The target is an AraC family transcriptional regulator from Clostridiaceae, possibly a single domain of it.

Target sequence: MLKTARKMNQAINQERDMTTRQVIQQAKQYIMDNYQNPDLSVEMICRHLHMSPAYFSTMFKKETGQAYIAYLTEIRLNKAVELLNKTDDKTYVIASKVGYQEQNYFSYVFKKKFGVSPTKFRGAR

Starting nanobody, numbered sequentially along its chain: QVQLQESGGGSVQPGGSLTLSCAASGYTSSTPAMGWFRQAPGKENEGVAAILLVNDIKTYADSVKGRFTISRDNAKDTVYLRMNSLKPEDTAIYYCASGLLFSIYRGSYDYWGQGTQVTVSS

Co-folded model of the target and the binder:
Amino acid sequence: MLKTARKMNQAINQERDMTTRQVIQQAKQYIMDNYQNPDLSVEMICRHLHMSPAYFSTMFKKETGQAYIAYLTEIRLNKAVELLNKTDDKTYVIASKVGYQEQNYFSYVFKKKFGVSPTKFRGAR
Amino acid sequence: QVQLQESGGGSVQPGGSLTLSCAASGYTSSTPAMGWFRQAPGKENEGVAAILLVNDIKTYADSVKGRFTISRDNAKDTVYLRMNSLKPEDTAIYYCASGLLFSIYRGSYDYWGQGTQVTVSS
Repeated sequence: MLKTARKMNQAINQERDMTTRQVIQQAKQYIMDNYQNPDLSVEMICRHLHMSPAYFSTMFKKETGQAYIAYLTEIRLNKAVELLNKTDDKTYVIASKVGYQEQNYFSYVFKKKFGVSPTKFRGAR
Repeated sequence: QVQLQESGGGSVQPGGSLTLSCAASGYTSSTPAMGWFRQAPGKENEGVAAILLVNDIKTYADSVKGRFTISRDNAKDTVYLRMNSLKPEDTAIYYCASGLLFSIYRGSYDYWGQGTQVTVSS
């Protein structure tokens, strides 16, 4: 009796968890497809996925371990590293290409993550 | 597809050292980042260390900075976590992960090992 009720609860929870994972994977894909847009926002994602912002923020952090803006920042900065390695683009060009409107803010966030400015990152190699 | 196998877990006294290994197979060149994560009983999976394979840039959780070192061996497709000055709060199952984004956060990783237990106790 208790074993059967627990088994049914596990099945319901597993189905709910799978649906939540699927939605968050869709959110991650949407962010990956749109990171270059400087206006990308929780509102845009939630409109696309038909979610409330409060539910999205809670579930996104639960599933990924980080807030949306931190996740977006990591995508943009990893793409910036690719551009620094592959091109001779100036810092402000790279910032624009990865979705930052202002070079100084891009350089600040980049240095916070990698410990050096974009220019020094490229100069070191 | 990437497959990951951890090894090197075990029991050690406080102040001791262990080195974990993560052997990767498959197309690891398509996943430029690798990381170590851990989960203690009743706690969430948290990032410990990560390495960007193209230029060996590394990041660490604040709780392990100065004690843990992530490194790799290109010849064997192996990533290591050298853990020194171990504390009881380091007790956890440690997981290796691989993904497209250099990150300390679990949501940035797509491939996961099965984990290896590390126990630090008197």

All structures and binding effects here are computed rather than measured, and they may be mistaken.

Our first candidate makes two edits to the starting nanobody, which is our reference: valine 54 to aspartate in the CDR2 loop, and tyrosine 105 to glycine in CDR3. Val54 only grazes the target's Asn85, while Tyr105 rests against its Gln66 and Glu74. With these edits applied, binding is predicted to be reduced. The binder no longer settles into a reliable position, so we have no new contacts to read. Losing the ring could be costly, but so could the added charge.

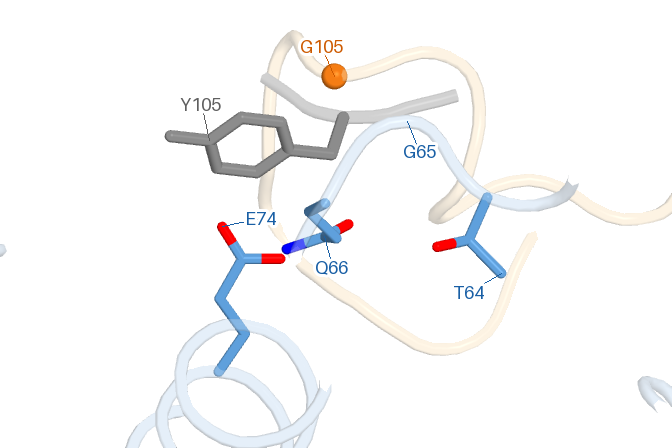
Tyrosine 105 to glycine near the target's Gln66 and Glu74, with the old side chain in gray, the new one in orange and target residues in blue. Dashes in these pictures mark polar contacts in a single prediction; a bond that most other predictions lack is treated as absent in the text.

Next we take serine 103 to threonine in CDR3, where the serine hydrogen-bonds to the target's Glu74. This change decreases the binder's predicted affinity, and its placement becomes uncertain. Threonine keeps the hydroxyl, so perhaps its extra methyl group crowds the site or turns that hydroxyl away.

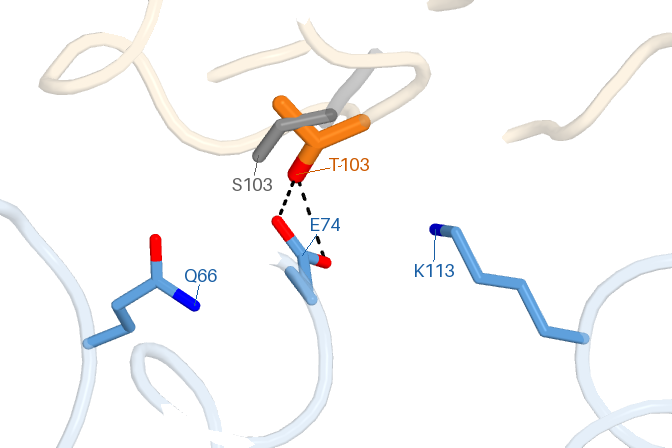
Serine 103 to threonine, with the target's Gln66, Glu74 and Lys113.

Now pair serine 103 to arginine with glycine 107 to glutamate. Ser103 bonds to Glu74, as we saw, and Gly107, also in CDR3, uses its backbone to hydrogen-bond to the target's Lys28 and to the backbone of its Thr64. If these edits are engineered in, the target is expected to find the binder a looser partner. No dependable arrangement emerges. On paper both new charges complement their neighbours, but either long side chain may simply lack room.

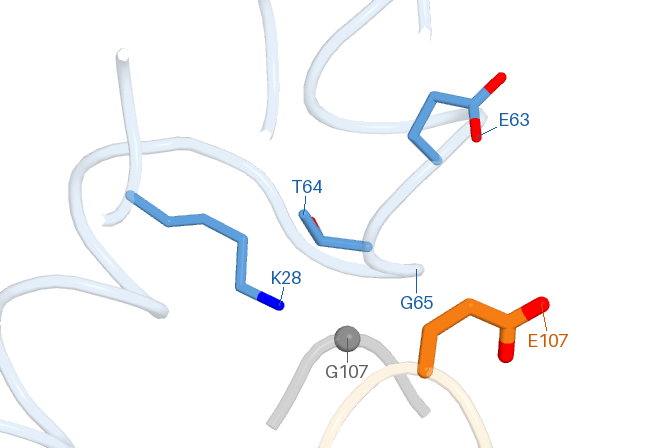
Glycine 107 to glutamate, with the target's Lys28, Glu63 and Thr64.

We return to the ring that lies on the target's Gln66 and Glu74, and change tyrosine 105 to aspartate. With this edit applied, modelled binding is reduced. The new contacts are unresolved, but aspartate gives up a broad surface and would bring a negative charge near Glu74, and either could hurt.

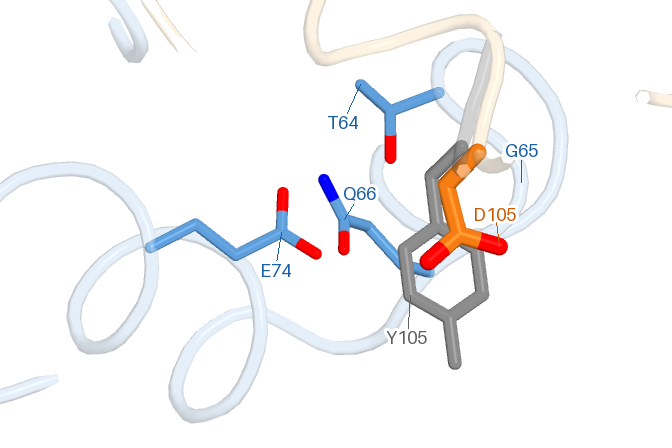
Tyrosine 105 to aspartate, with the target's Gln66 and Glu74.

Consider phenylalanine 102 to valine in CDR3. Phe102 leans on the target's Phe114, and its backbone hydrogen-bonds to Asn78 and Lys113. The change lowers the computed affinity and leaves the binding geometry in doubt. Valine offers the same backbone groups, so I suspect its short, branched side chain is a poor substitute for the ring against Phe114.

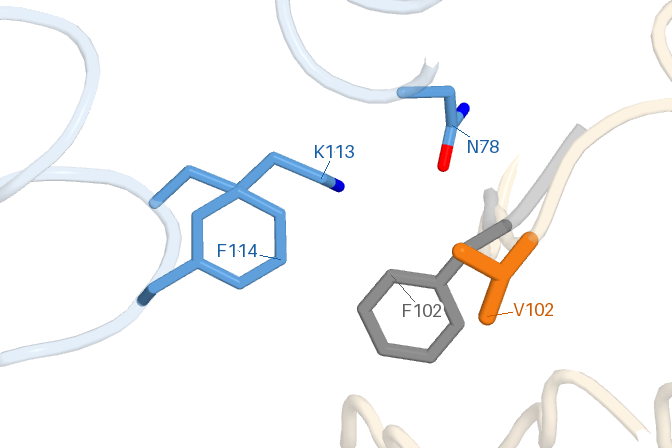
Phenylalanine 102 to valine, with the target's Asn78, Lys113 and Phe114.

The next candidate combines phenylalanine 102 to arginine with glycine 107 to isoleucine. Between them, the old residues supply the contact with the target's Phe114 and backbone bonds to Asn78, Lys113, Lys28 and Thr64. The target is predicted to find this a looser partner, and the complex is poorly defined. Arginine could be repelled by Lys113, or isoleucine could obstruct the close backbone approach; we cannot separate the two.

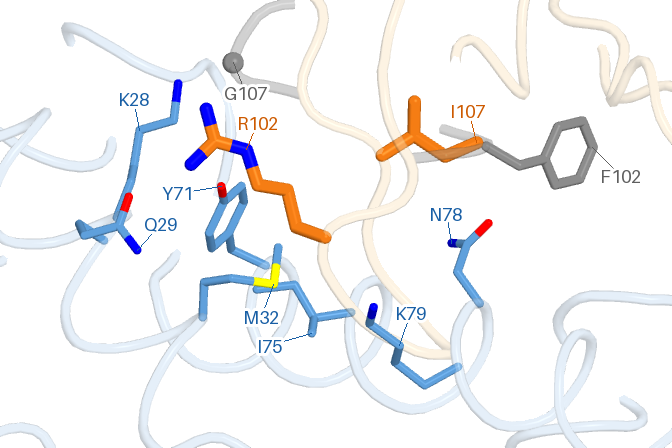
Phenylalanine 102 to arginine and glycine 107 to isoleucine, laid onto the earlier design's pose, with target residues including Lys28, Tyr71 and Asn78.

Over in CDR2, we change asparagine 55 to serine. The asparagine sits against the target's Phe121. With serine in place, binding is expected to be reduced. We get no trustworthy view of the interface, though a shorter side chain plausibly struggles to reach Phe121.

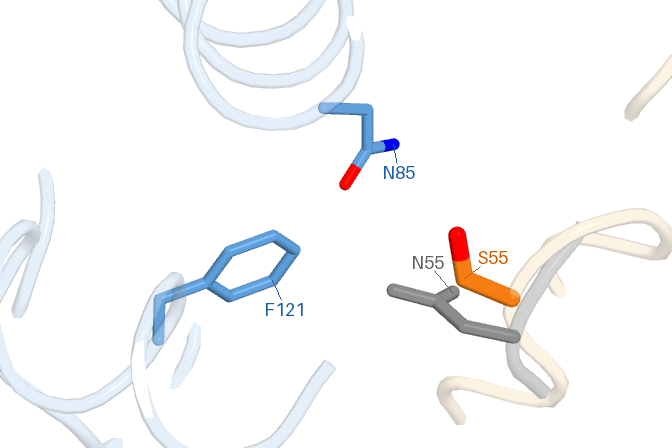
Asparagine 55 to serine, with the target's Asn85 and Phe121.

Back in CDR3, take arginine 106 to proline together with serine 108 to asparagine. Arg106 hydrogen-bonds to the backbone of the target's Lys62, and Ser108 to Glu74. The pair decreases predicted affinity, with no clear binding mode. Proline cannot donate a hydrogen bond and constrains the loop, while asparagine is bulkier than serine, so there are suspects at both positions.

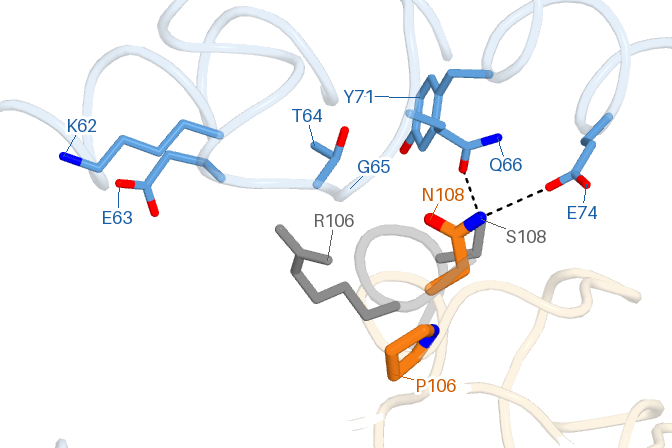
Arginine 106 to proline and serine 108 to asparagine, with target residues including Lys62, Gln66 and Glu74.

Here we have valine 54 to asparagine and glycine 107 to arginine. The valine just brushes the target's Asn85, and the glycine's backbone holds Lys28 and Thr64. If both edits go in, the target should find the binder a looser partner, by prediction. Where it would sit is unclear. A large positive side chain beside Lys28 is a plausible problem, although the edit at 54 may contribute.

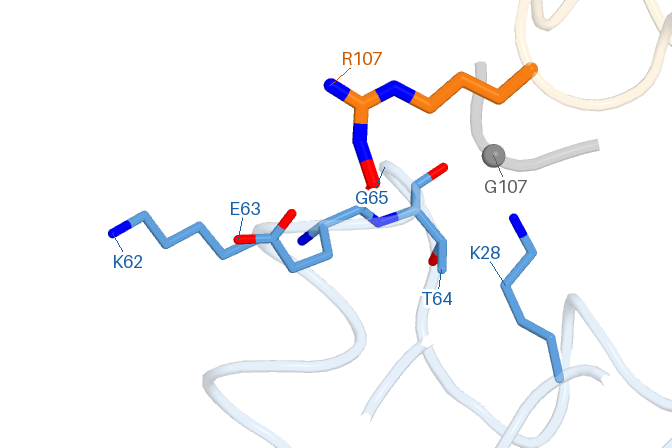
Glycine 107 to arginine, with the target's Lys28, Glu63 and Thr64.

Now arginine 106 to asparagine, alone, at the residue that bonds to the target's Lys62 backbone. With this edit applied, computed binding is reduced, and the placement is again unreliable. Asparagine can donate hydrogen bonds, but it may be too short to make this one, and it also gives up the positive charge.

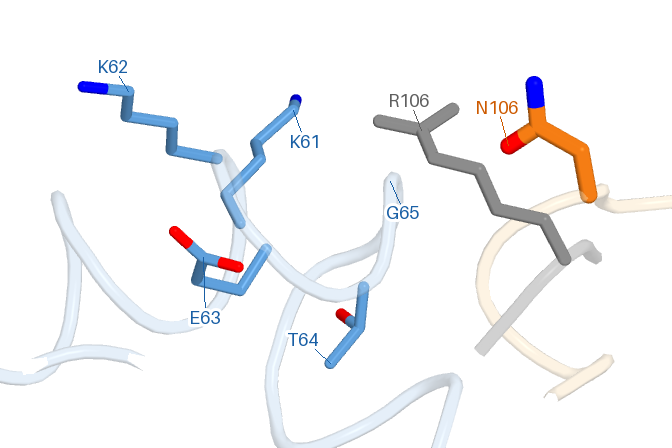
Arginine 106 to asparagine, with the target's Lys61, Lys62 and Glu63.

We revisit the CDR2 residue that touches the target's Phe121, changing asparagine 55 to arginine. This change greatly increases the binder's predicted affinity. Arg55 still lies against Phe121, and now also hydrogen-bonds to that residue's backbone and to Asn85, while resting against the target's Arg125. The likely advantage is reach: a long stem provides contact surface and delivers hydrogen-bond donors to new partners. That would also fit the drop with serine. This candidate becomes the reference.

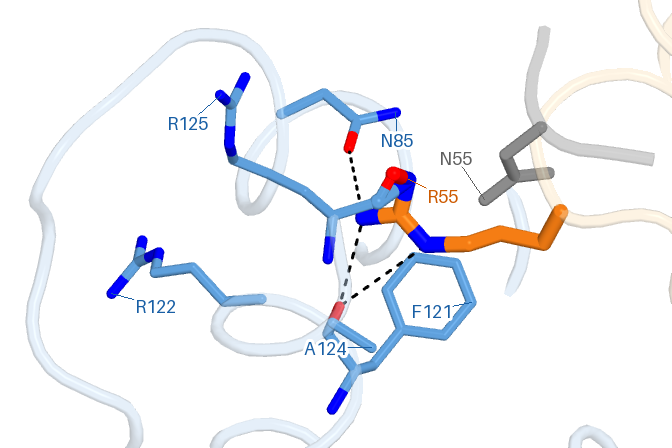
Asparagine 55 to arginine, with the target's Asn85, Phe121 and Arg125.

On this background we try tyrosine 105 to asparagine and glycine 107 to threonine. Tyr105 now rests on the target's Gln66, and Gly107 retains its bonds to Lys28 and Thr64. The target is expected to find this a much looser partner. No convincing complex forms in the calculation. Losing the ring and crowding the backbone are both reasonable explanations, and the pair cannot distinguish them.

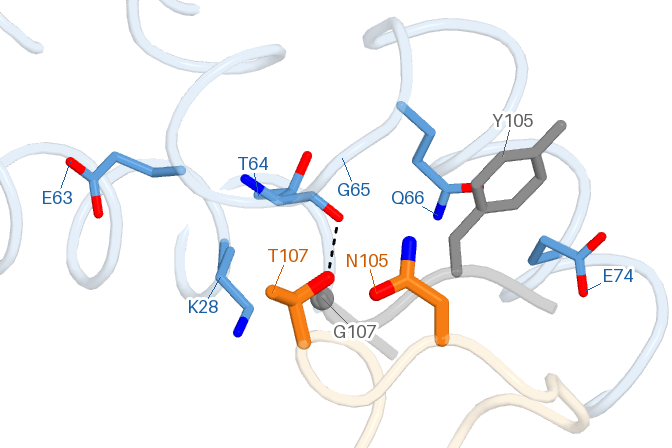
Tyrosine 105 to asparagine and glycine 107 to threonine, with target residues including Lys28, Thr64 and Gln66.

Next is glycine 107 to serine by itself, at the same backbone link to the target's Lys28 and Thr64. With this edit applied, predicted binding is sharply reduced, and the binder has no well-defined seat. Here we can assign the effect to position 107. Even a small side chain seems unwelcome, perhaps for lack of space, perhaps because the loop needs a bend that glycine adopts most easily. Either fits all the larger replacements we have seen.

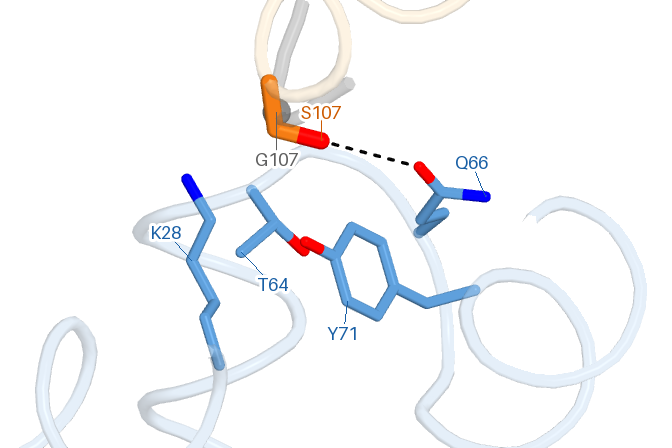
Glycine 107 to serine, with the target's Lys28, Thr64, Gln66 and Tyr71.

In CDR1, we change threonine 31 to asparagine. The threonine has no persistent contact with the target. The change leaves the computed affinity about where it was. Asparagine makes no lasting contact either, so this looks like a polar swap away from the interface. We keep the reference, with Thr31.

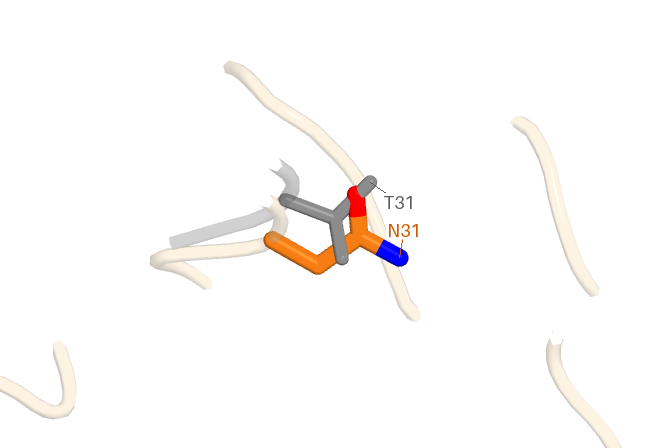
Threonine 31 to asparagine, with no target residue near enough to be drawn.

Now arginine 55 to isoleucine, with serine 108 to tyrosine. Arg55 engages the target's Asn85, Phe121 and Arg125, and Ser108 in this reference hydrogen-bonds to both Gln66 and Glu74. If these edits are engineered in, the target is predicted to find a far looser partner. The contacts cannot be read reliably. Isoleucine cannot make arginine's side-chain hydrogen bonds, and tyrosine may be too large for serine's place, so either could be responsible.

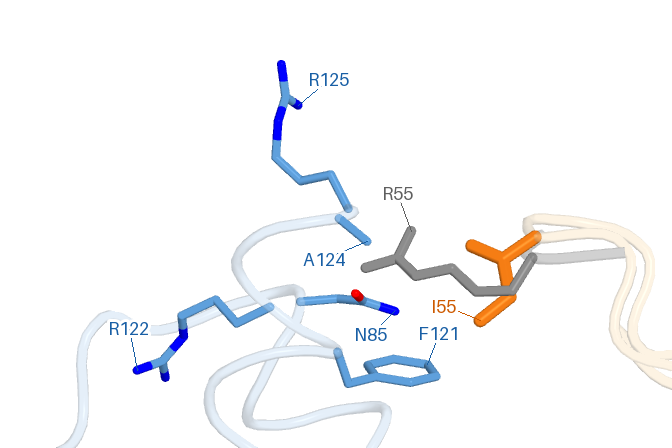
Arginine 55 to isoleucine, laid onto the earlier design's pose, with the target's Asn85, Phe121 and Arg125.

This candidate carries isoleucine 57 to glutamate and glycine 107 to glutamate. Ile57, in CDR2, nestles against the target's Phe114 and Phe121, while Gly107 bonds to Lys28 and Thr64. With both applied, modelled binding is greatly reduced, and the orientation is unsettled. A carboxylate is probably a poor match for those aromatic rings, but since even serine at 107 is so costly, we cannot say how much position 57 matters.

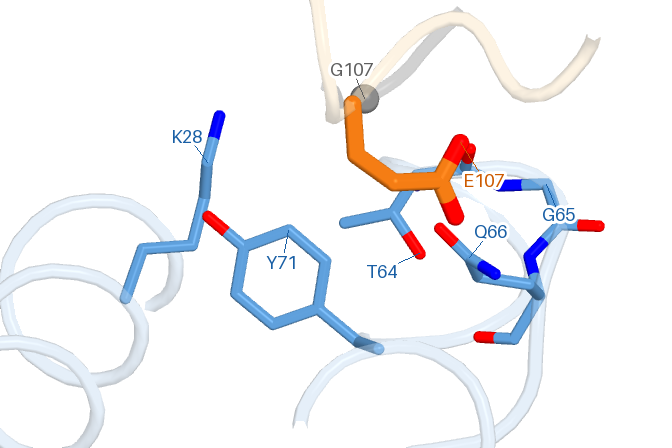
Glycine 107 to glutamate, laid onto the earlier design's pose, with the target's Lys28, Thr64 and Gln66.

Consider valine 54 to alanine with phenylalanine 102 to tyrosine. Val54 by now has no consistent target contact. Phe102 lies against the target's Lys113 and Phe114, with backbone bonds to Asn78 and Lys113. Together the edits increase the binder's predicted affinity. Tyr102 keeps the same partners, and Ala54 stays out of steady contact, so the contacts do not explain the gain, and neither edit can claim it alone. Tyrosine does preserve the aromatic ring that valine and arginine lacked. We carry both edits forward as the new reference.

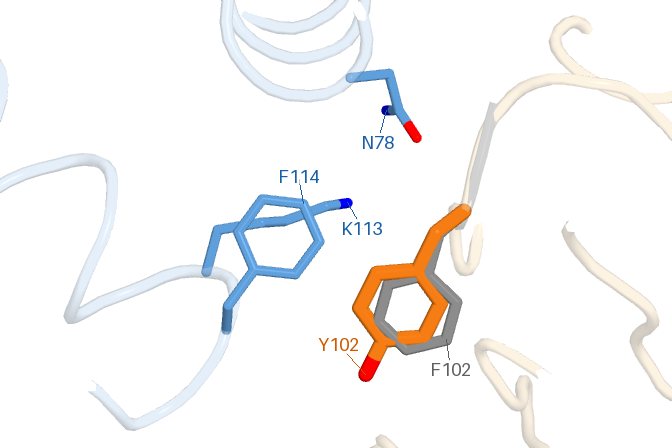
Phenylalanine 102 to tyrosine, with the target's Asn78, Lys113 and Phe114.

From there we make glycine 107 to serine and serine 108 to asparagine. Gly107 bonds to the target's Lys28 and Thr64, and Ser108 to Gln66 and Glu74. The target is expected to find this a much looser partner. This time we can inspect the contacts. Asn108 keeps both of its partners, and Ser107 touches Thr64 and bonds to its backbone, but the Lys28 bond is gone. Elsewhere, the binder's Tyr105 gains contact with Glu74, while Leu101 loses the target's Ile75 and Arg106 loses Lys62 and Thr64. The loop appears to shift, and serine at 107 is the likelier cause, given its effect alone.

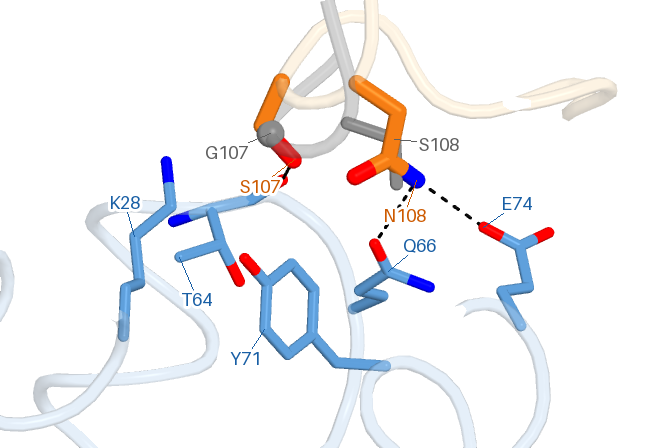
Glycine 107 to serine and serine 108 to asparagine, with target residues including Lys28, Thr64, Gln66 and Glu74.

The best design overall therefore carries valine 54 to alanine, asparagine 55 to arginine and phenylalanine 102 to tyrosine. It is predicted to bind far better than the starting nanobody, with moderate confidence in its modelled interface.

Final sequence: QVQLQESGGGSVQPGGSLTLSCAASGYTSSTPAMGWFRQAPGKENEGVAAILLARDIKTYADSVKGRFTISRDNAKDTVYLRMNSLKPEDTAIYYCASGLLYSIYRGSYDYWGQGTQVTVSS

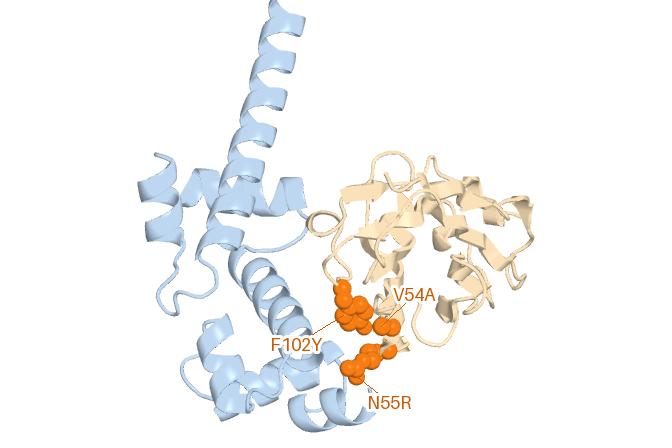
The whole final complex, with the target in pale blue, the binder in pale orange and the side chains that differ from the start as orange spheres.

So what does this target want? In CDR2, the predictions favor a long hydrogen-bond donor, arginine, at 55, reaching the target's Asn85 and Phe121 despite the like charge of nearby Arg125. The binder's hydrophobic Leu52 and Ile57 cover Phe114 and Phe121, and in CDR3 Leu101 covers Tyr71, Ile75 and Asn78, though none of these three binder residues is tested alone.

Along the rest of CDR3, they favor an aromatic ring at 102 against the target's Lys113 and Phe114, with tyrosine alongside Ala54 in the best design. They favor small serines at 103 and 108 for Glu74, although 108 is only edited in pairs, tyrosine at 105 against Gln66, and arginine at 106 to reach the Lys62 backbone. Most consistently, they favor glycine at 107, with its backbone bonded to Lys28 and Thr64. They argue against shortening the side chains at 55, 102, 105 and 106, enlarging the one at 103, or adding any side chain at 107.